Substitutions in a nanobody against Methanopyrus rubrerythrin

The target is rubrerythrin, a helical protein from the archaeon Methanopyrus. The site lies across neighboring helices and mixes charged side chains with hydrophobic and aromatic ones. All structures and binding effects described here are predicted by computer, and none has been measured.

Target sequence: MPGLEEHLERWFKNESEAVTVYRTLAGLAEEAGMSEVAETFRKIADEELRHAAIVARIAGKLSEDIRAEVERLAEREAQAAELRRNVIEEYGDEMSEDVRAYLISTAHDEERHTKMLRNLLKRLE

Starting nanobody: QVQLQESGGGLVQAGGSLRLSCAVSGSVSGINSMGWYRQAPGKQREFVASIDSDGTTLYRDSVKGRFTISRDNAKNTVYLQMNSLKPEDTAVYYCNAIRRSGNIFRRAKSYWGQGTQVTVSS

Predicted starting complex, target first:
């Protein structure tokens, strides 16, 4: 029988997916001019995000060694930025301008996050 | 709406340098990144470099260390400094600007310049 750990993992996954669903619905509702509906979806998404964070703590998905986590995340962000760039180069002719734009935007964000996290490492020394 | 004007292309010997400029005019609100692409005859257009509004940069691996993208926000102009040029850098270079709304569920718009020829002779 799955134990508590497997239940917590499923719970974290469900909360994380709910956040994405409600944020996506909020964006779609805003695009359709349904401002009140979008606001409701955003409020629910914020609550689901808080639930996901609580479950992440309970399920031990982050270590208490903050410096180690920051170092790991900095490397992960740097690798992600490189991956986005490679996808653009490899599949650029196959993607819409919209997809290309958001891949570039995401890669820039990931480069900025890498710098921010590396600066935090210096402050945590 | 948004107009892009490239300049700075030309003929240069291998090992030389050129600086491309791209001036952006029109409705510049919401332009969140600008970049350079290039296309050689018979090849597909390829990414060269990009810079966003925060100043982070992205480069194609084959140009890292040789090319530098930069921008002047006051002039709405983006530059590509190309050093240590090689014959394989020969292409038409296109400026690209991307407008993105704060709502990621709205489609991004992309604007292209007419291109400027860069020819690197051996």
């Amino acid at each position: 029988m799955p134990g508590l750990e497997e239940h917590l993992e499923r719970w974290f996954k469900n909360e994380s997916e709910a956040v994405t669903v409600y944020r996506t619905l909020a964006g779609l509702a805003e695009e359709a001019g349904m401002s009140e509906v979008a606001e409701t979806f955003r409020k629910i998404a914020d609550e689901e995000l808080r639930h996901a964070a609580i479950v992440a703590r309970i399920a031990g998905k982050l270590s208490e060694d903050i410096r180690a986590e920051v170092e790991r995340l900095a490397e992960r962000e740097a690798q992600a930025a490189e991956l986005r760039r490679n996808v653009i180069e490899e599949y650029g002719d196959e993607m819409s301008e919209d997809v290309r734009a958001y891949l570039i935007s995401t890669a820039h964000d990931e480069e900025r996050h890498t710098k921010m996290l590396r600066n935090l490492l210096k402050r945590l020394e | 709406q948004v107009q892009l004007q490239e300049s700075g292309g030309g003929l240069v010997q291998a090992g030389g340098s050129l600086r491309l400029s791209c001036a952006v005019s029109g409705s510049v609100s919401g332009i969140n990144s600008m970049g350079w692409y290039r296309q050689a005859p018979g090849k597909q257009r390829e990414f060269v470099a990009s810079i966003d509004s925060d100043g982070t940069t992205l480069y194609r691996d084959s140009v890292k260390g040789r090319f530098t993208i930069s921008r002047d926000n006051a002039k709405n102009t983006v530059y590509l400094q190309m050093n240590s040029l090689k014959p394989e850098d020969t292409a038409v270079y296109y400026c690209n600007a991307i407008r993105r709304s704060g709502n990621i569920f709205r489609r991004a718009k992309s604007y292209w310049g007419q291109g400027t020829q860069v020819t690197v002779s051996s």

Residues are numbered sequentially along each chain, not by an antibody scheme. Every substitution is in the nanobody, and each variant is compared with the parent sequence, meaning the best design so far.

S50M+I104L is predicted to diminish binding sharply. In the parent, CDR2's Ser50 hydrogen-bonds to target His108, and CDR3's Ile104 lies against target Tyr102. The variant has no reliable pose, so the contacts cannot show which substitution is responsible.

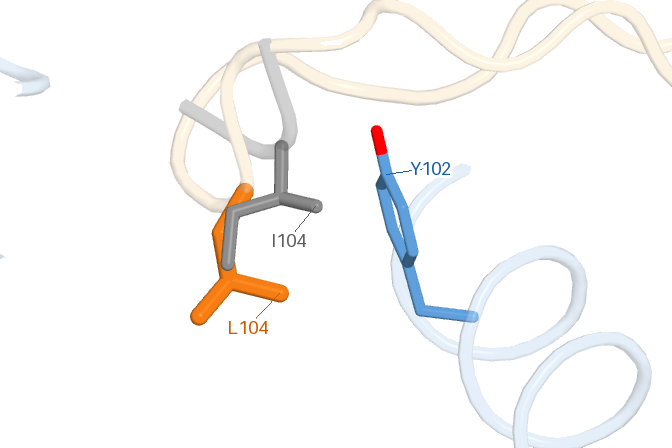
I104L overlaid on the parent's pose near target Tyr102, with the old side chain gray, the new one orange and target residues blue. Dashes in these pictures mark polar contacts in a single prediction; the description keeps to bonds found in a majority of the models.

Y59L+R106T scores level with the parent, which is retained. Leu59 lacks the backbone hydrogen bond that Tyr59 makes to target Arg85. Thr106 gives up arginine's salt bridge to target Glu31 but hydrogen-bonds through the backbone to that residue and target Tyr102, which may compensate.

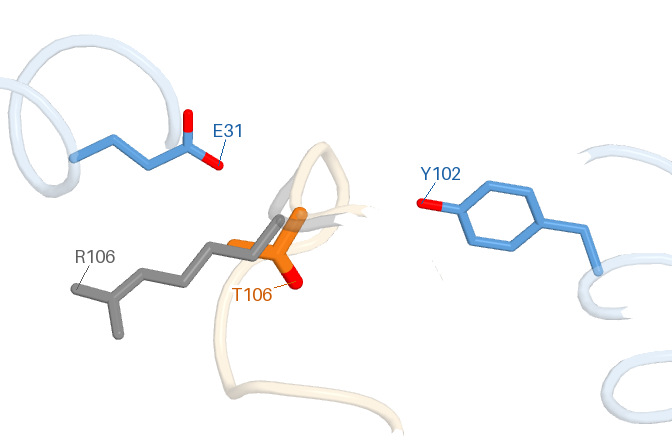
R106T with target Glu31 and Tyr102.

For Y59F+R100S, the predicted effect is neutral, and the parent stays. Position 59 again loses its bond to target Arg85. The nanobody's Arg100 touches target Tyr102 and Ser105, whereas serine finds no lasting partner, so these contacts appear dispensable.

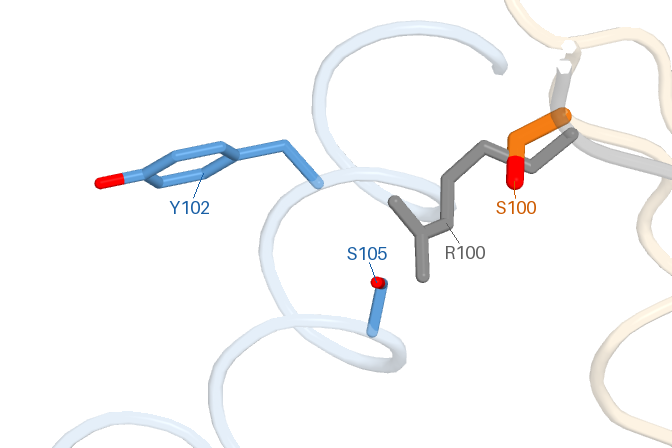
R100S with target Tyr102 and Ser105.

D52S+I104V is predicted to boost binding and becomes the parent sequence. Ser52 still rests against target His108 but lacks aspartate's salt bridge to target Arg112, and the smaller Val104 only grazes target Tyr102. These lost contacts do not explain the gain.

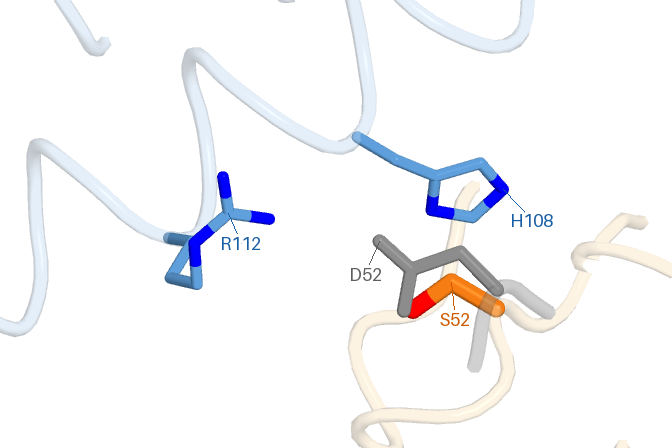
D52S with target His108 and Arg112.

L58F+R106Y+R107Y is less likely to bind, by the model, and is dropped. In CDR2, Leu58 nestles among target Arg85, Ile104, Ala107 and His108, while phenylalanine loses touch with target Ile104. The pose shifts, with Tyr106 trading a salt bridge to target Glu31 for contact with target Thr24 and Leu28, and Tyr107 moving from target Asp98 to Gly27 and Glu31. The new aromatic contacts apparently do not repay the losses.

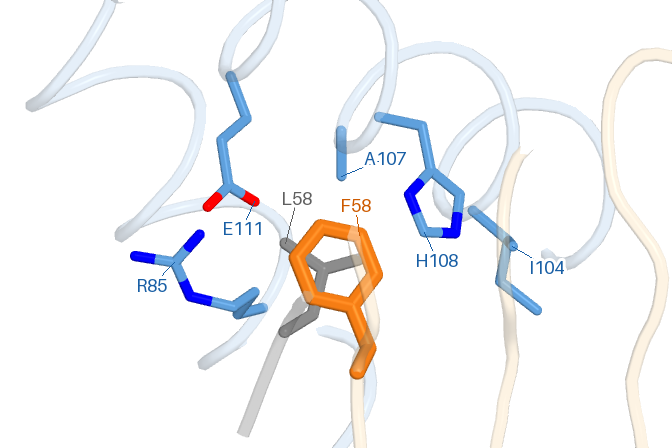
L58F with target Arg85, Ile104, Ala107, His108 and Glu111.

D54Y+L58S+A108Y scores far below the parent and yields no dependable pose. It removes the charge that pairs Asp54 with target Arg112, strips hydrophobic surface from position 58, and puts a large ring in place of Ala108 beside target Tyr102. Any of these could contribute.

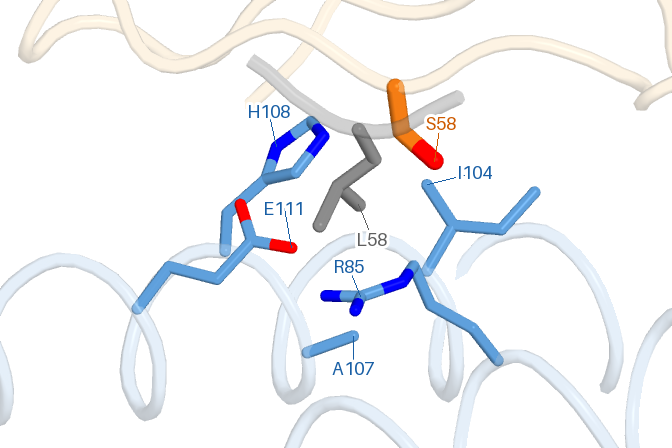
L58S with target Arg85, Ile104, Ala107, His108 and Glu111.

N32D+A108F is predicted to be advantageous and is carried forward. In CDR1, Asn32 has no stable partner, but aspartate hydrogen-bonds to target Ser105. Phe108 loses alanine's backbone bond to target Asp98 and spreads across target Ala101, Tyr102 and Ser105. A flat, nonpolar ring plausibly suits this patch, although the two substitutions cannot be credited separately.

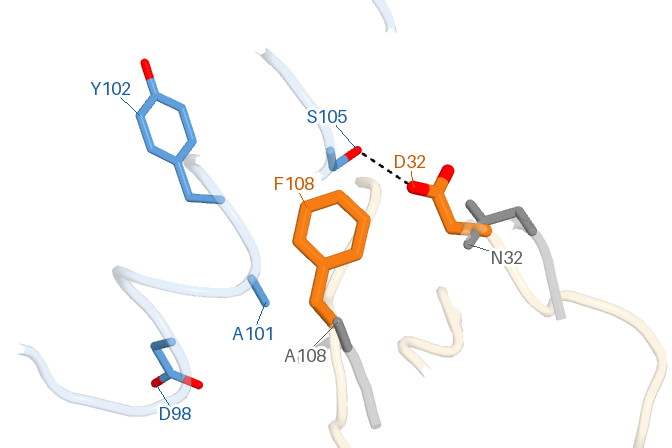
A108F and N32D with target Asp98, Ala101, Tyr102 and Ser105.

The predicted effect of S50G+N103Y is negative, so the parent stands. Glycine has no hydroxyl to maintain Ser50's hydrogen bond with target His108. Position 103 goes from brushing target Glu31 to having no steady partner, which makes the lost hydrogen bond the likelier cause.

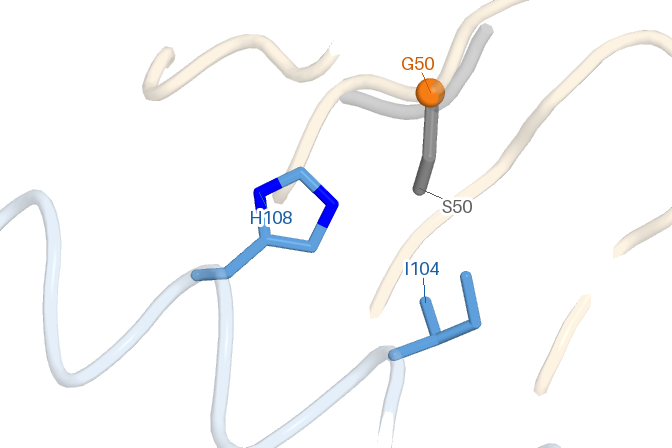
S50G with target Ile104 and His108.

F105W+R107N is predicted to be tolerated, with no gain, and is not adopted. Tryptophan preserves Phe105's contact with target Leu28, though not with target Thr24. Asn107 abandons the salt bridge that Arg107 now makes to target Glu31, suggesting again that pairing with this glutamate is optional.

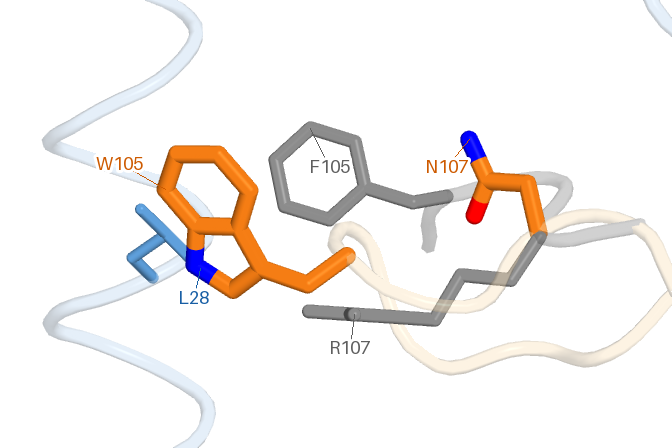
F105W and R107N near target Leu28, with the parent overlaid on the variant's pose.

S33R+N96D scores below the parent and is set aside. Two residues that scarcely reach the target give way to salt bridges, Arg33 with target Asp109 and Asp96 with target Arg100. Arg33 also presses against target Ile104, Ser105 and His108, while Asp32 loses its bond to target Ser105. Charges pay a price for shedding water, which may outweigh the new pairings.

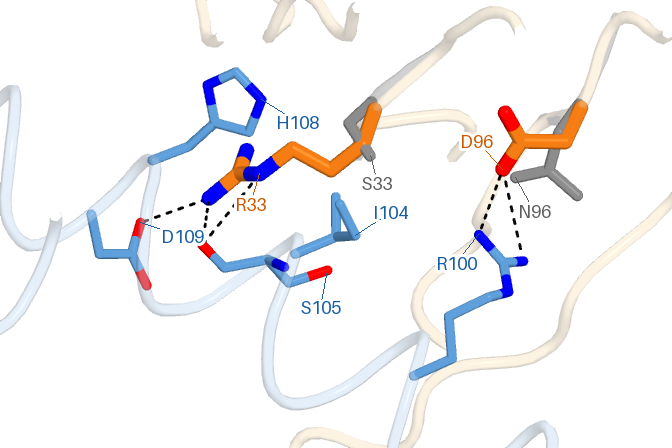
S33R and N96D with target Arg100, Ile104, Ser105, His108 and Asp109.

D32A+L58H+V104Y is predicted to be severely damaging, and the model cannot place it with confidence. Alanine cannot make Asp32's hydrogen bond to target Ser105, histidine makes position 58 more polar, and tyrosine adds bulk where Val104 meets target Gly27. Their separate effects are unknown.

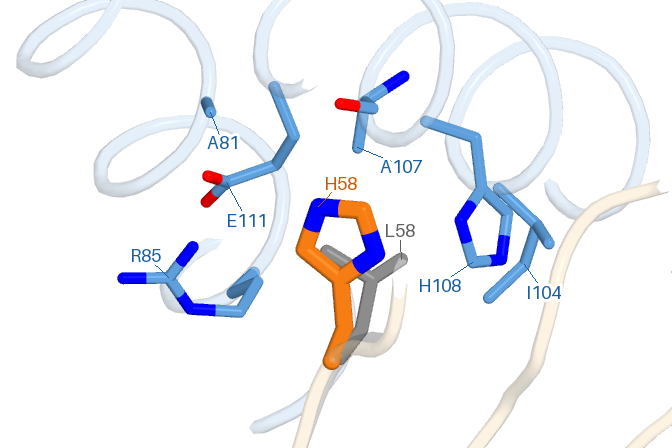
L58H overlaid on the parent's pose among target Ala81, Arg85, Ile104, Ala107, His108 and Glu111.

D32T+L58N is also much less likely to bind, by the model, and has no trustworthy pose. Threonine removes the carboxylate that bonds to target Ser105. Asparagine is close to leucine in size but polar, probably a poor match for target Ala107 and the nonpolar parts of target Arg85 and His108.

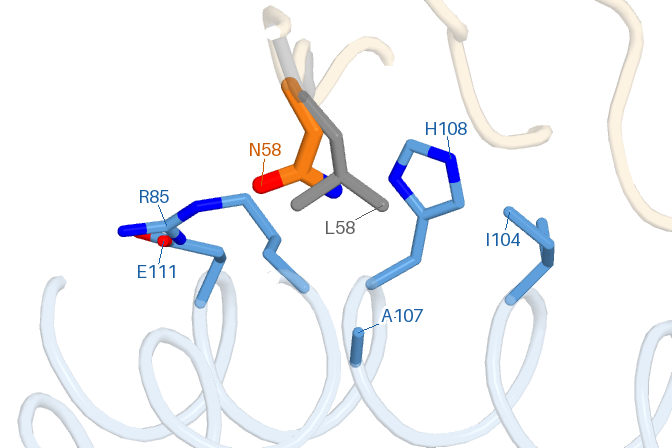
L58N overlaid on the parent's pose among target Arg85, Ile104, Ala107, His108 and Glu111.

L58I+R106S+S110N scores above the parent and replaces it. Ile58 stays hydrophobic and keeps leucine's contacts with target Arg85, Ala107 and His108. Neither arginine nor serine at 106 now holds a target partner. Like serine, Asn110 hydrogen-bonds to target Arg100, but it lies against target Glu97 without bonding to it. The contacts reveal no clear source for the improvement.

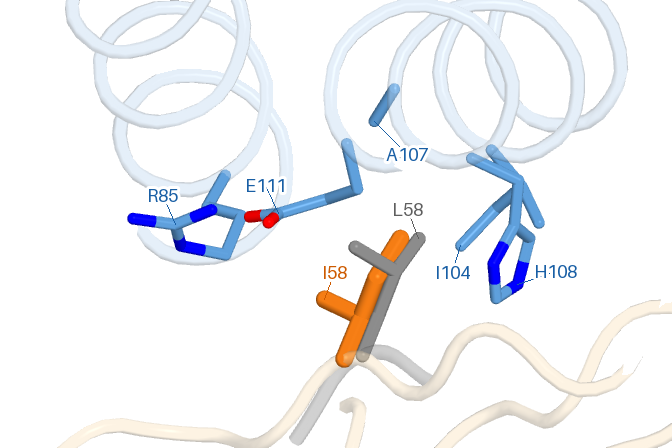
L58I with target Arg85, Ile104, Ala107, His108 and Glu111.

F105Y+F108M has a strongly negative predicted effect. Tyr105 leaves target Leu28 for target Arg23, Thr24 and Gly27, and neighboring Val104 loses its hold on target Gly27 and Leu28. Met108 touches the same residues as phenylalanine. The displaced CDR3 contacts, the missing ring or both may be responsible.

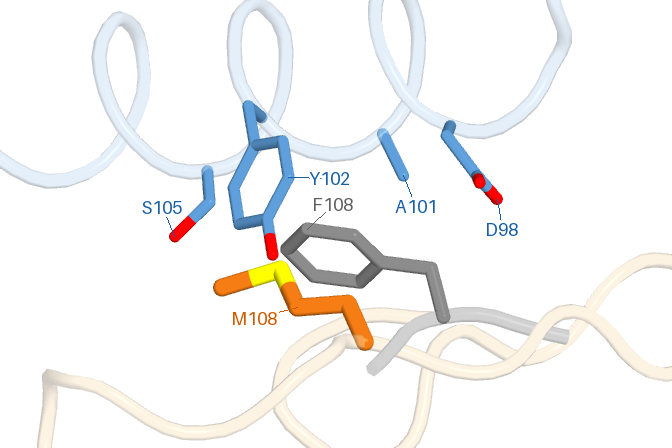
F108M with target Asp98, Ala101, Tyr102 and Ser105.

I51S+I58T+N103H falls far below the parent in the model, with no credible pose. Ile51 and Asn103 only skim the target, though Ile51 may support the nanobody's own fold. Threonine keeps the branching of Ile58 but is smaller and polar, consistent with a need for hydrophobic surface beside target Ala107.

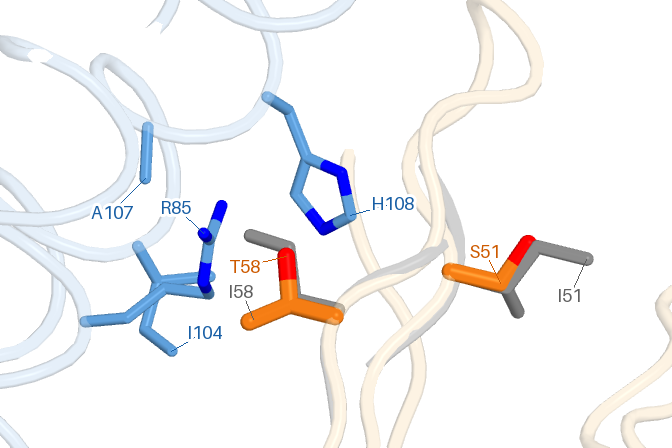
I58T and I51S overlaid on the parent's pose near target Arg85, Ile104, Ala107 and His108.

T57S+Y59W+N110Y is predicted to diminish binding and is not kept. Positions 57 and 59 remain peripheral. Tyr110 reaches target Ala101 but forfeits asparagine's hydrogen bond to target Arg100. Framework Tyr37 loses its bond to that arginine too, and Phe47 and Ser50 part from target Ile104, so the larger ring may disturb the surrounding fit.

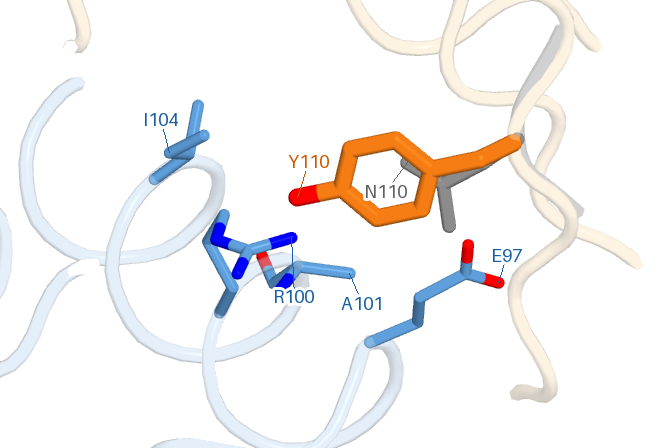
N110Y with target Glu97, Arg100, Ala101 and Ile104.

By the model, D54Y+F105M+F108I is far less likely to bind. Tyr54 touches target Arg112 without aspartate's salt bridge, and Met105 loses phenylalanine's contact with target Leu28. Ile108 reaches target Ala101 but no longer target Tyr102 or Ser105. All three positions give something up, and the loss cannot be assigned to one.

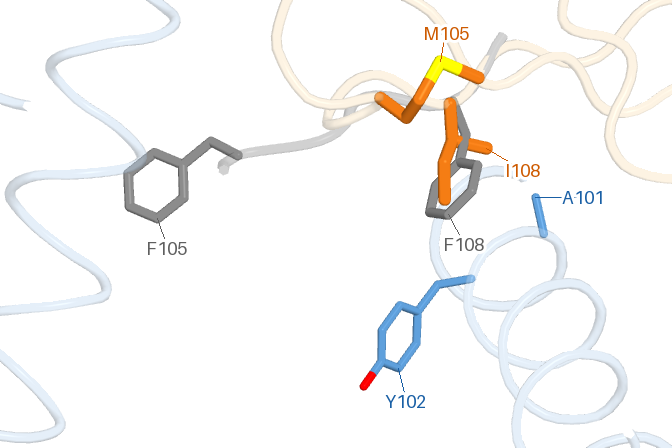
F108I and F105M near target Ala101 and Tyr102, with the parent overlaid on the variant's pose.

S52D+N96D+F108G is predicted to be highly damaging and leaves the pose unresolved. It restores aspartate beside target His108, again puts a charge near target Arg100, and removes the ring covering target Ala101, Tyr102 and Ser105. Glycine may also make CDR3 more flexible.

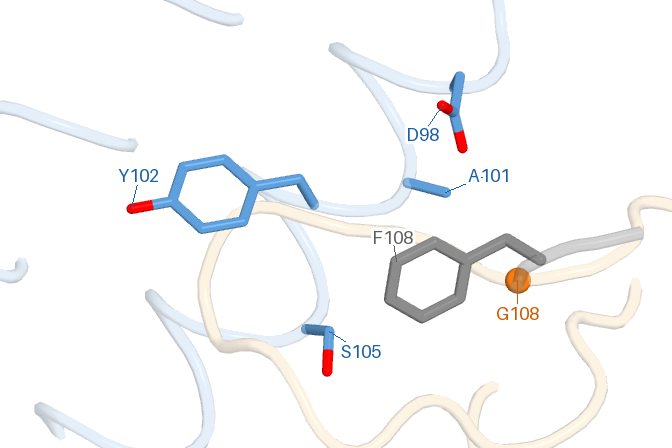
F108G overlaid on the parent's pose near target Asp98, Ala101, Tyr102 and Ser105.

The best design carries N32D+D52S+L58I+I104V+R106S+A108F+S110N. It scores far above the starting nanobody, and its interface is predicted with confidence.

Final nanobody: QVQLQESGGGLVQAGGSLRLSCAVSGSVSGIDSMGWYRQAPGKQREFVASISSDGTTIYRDSVKGRFTISRDNAKNTVYLQMNSLKPEDTAVYYCNAIRRSGNVFSRFKNYWGQGTQVTVSS

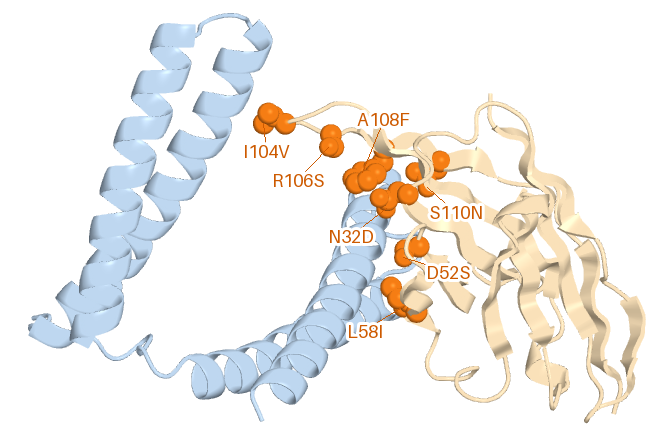
The whole final complex, with the target pale blue, the nanobody pale orange and side chains that differ from the start as orange spheres.

The predictions favor a binder that grips the target helix running from Glu97 to Arg112, although no position was tested alone. In CDR2, they favor small serines at 50 and 52 beside target His108, Asp54 paired with target Arg112, and leucine or isoleucine at 58 against target Ala107. Thr56, never varied, also bonds to target His108. Farther along the site, they favor Asp32 bonded to target Ser105, Phe108 over target Ala101 and Tyr102, and a compact polar residue at 110, which joins Tyr37 in bonding to target Arg100. Val104 and either phenylalanine or tryptophan at 105 suit the patch around target Leu28.

The nanobody's positions 59, 100, 106 and 107 each accept some change. The predictions argue against variants with a polar residue at 58, tyrosine at 54 or 110, aspartate at 96, or a replacement for Phe108. Extra salt bridges do not by themselves improve predicted binding to this target.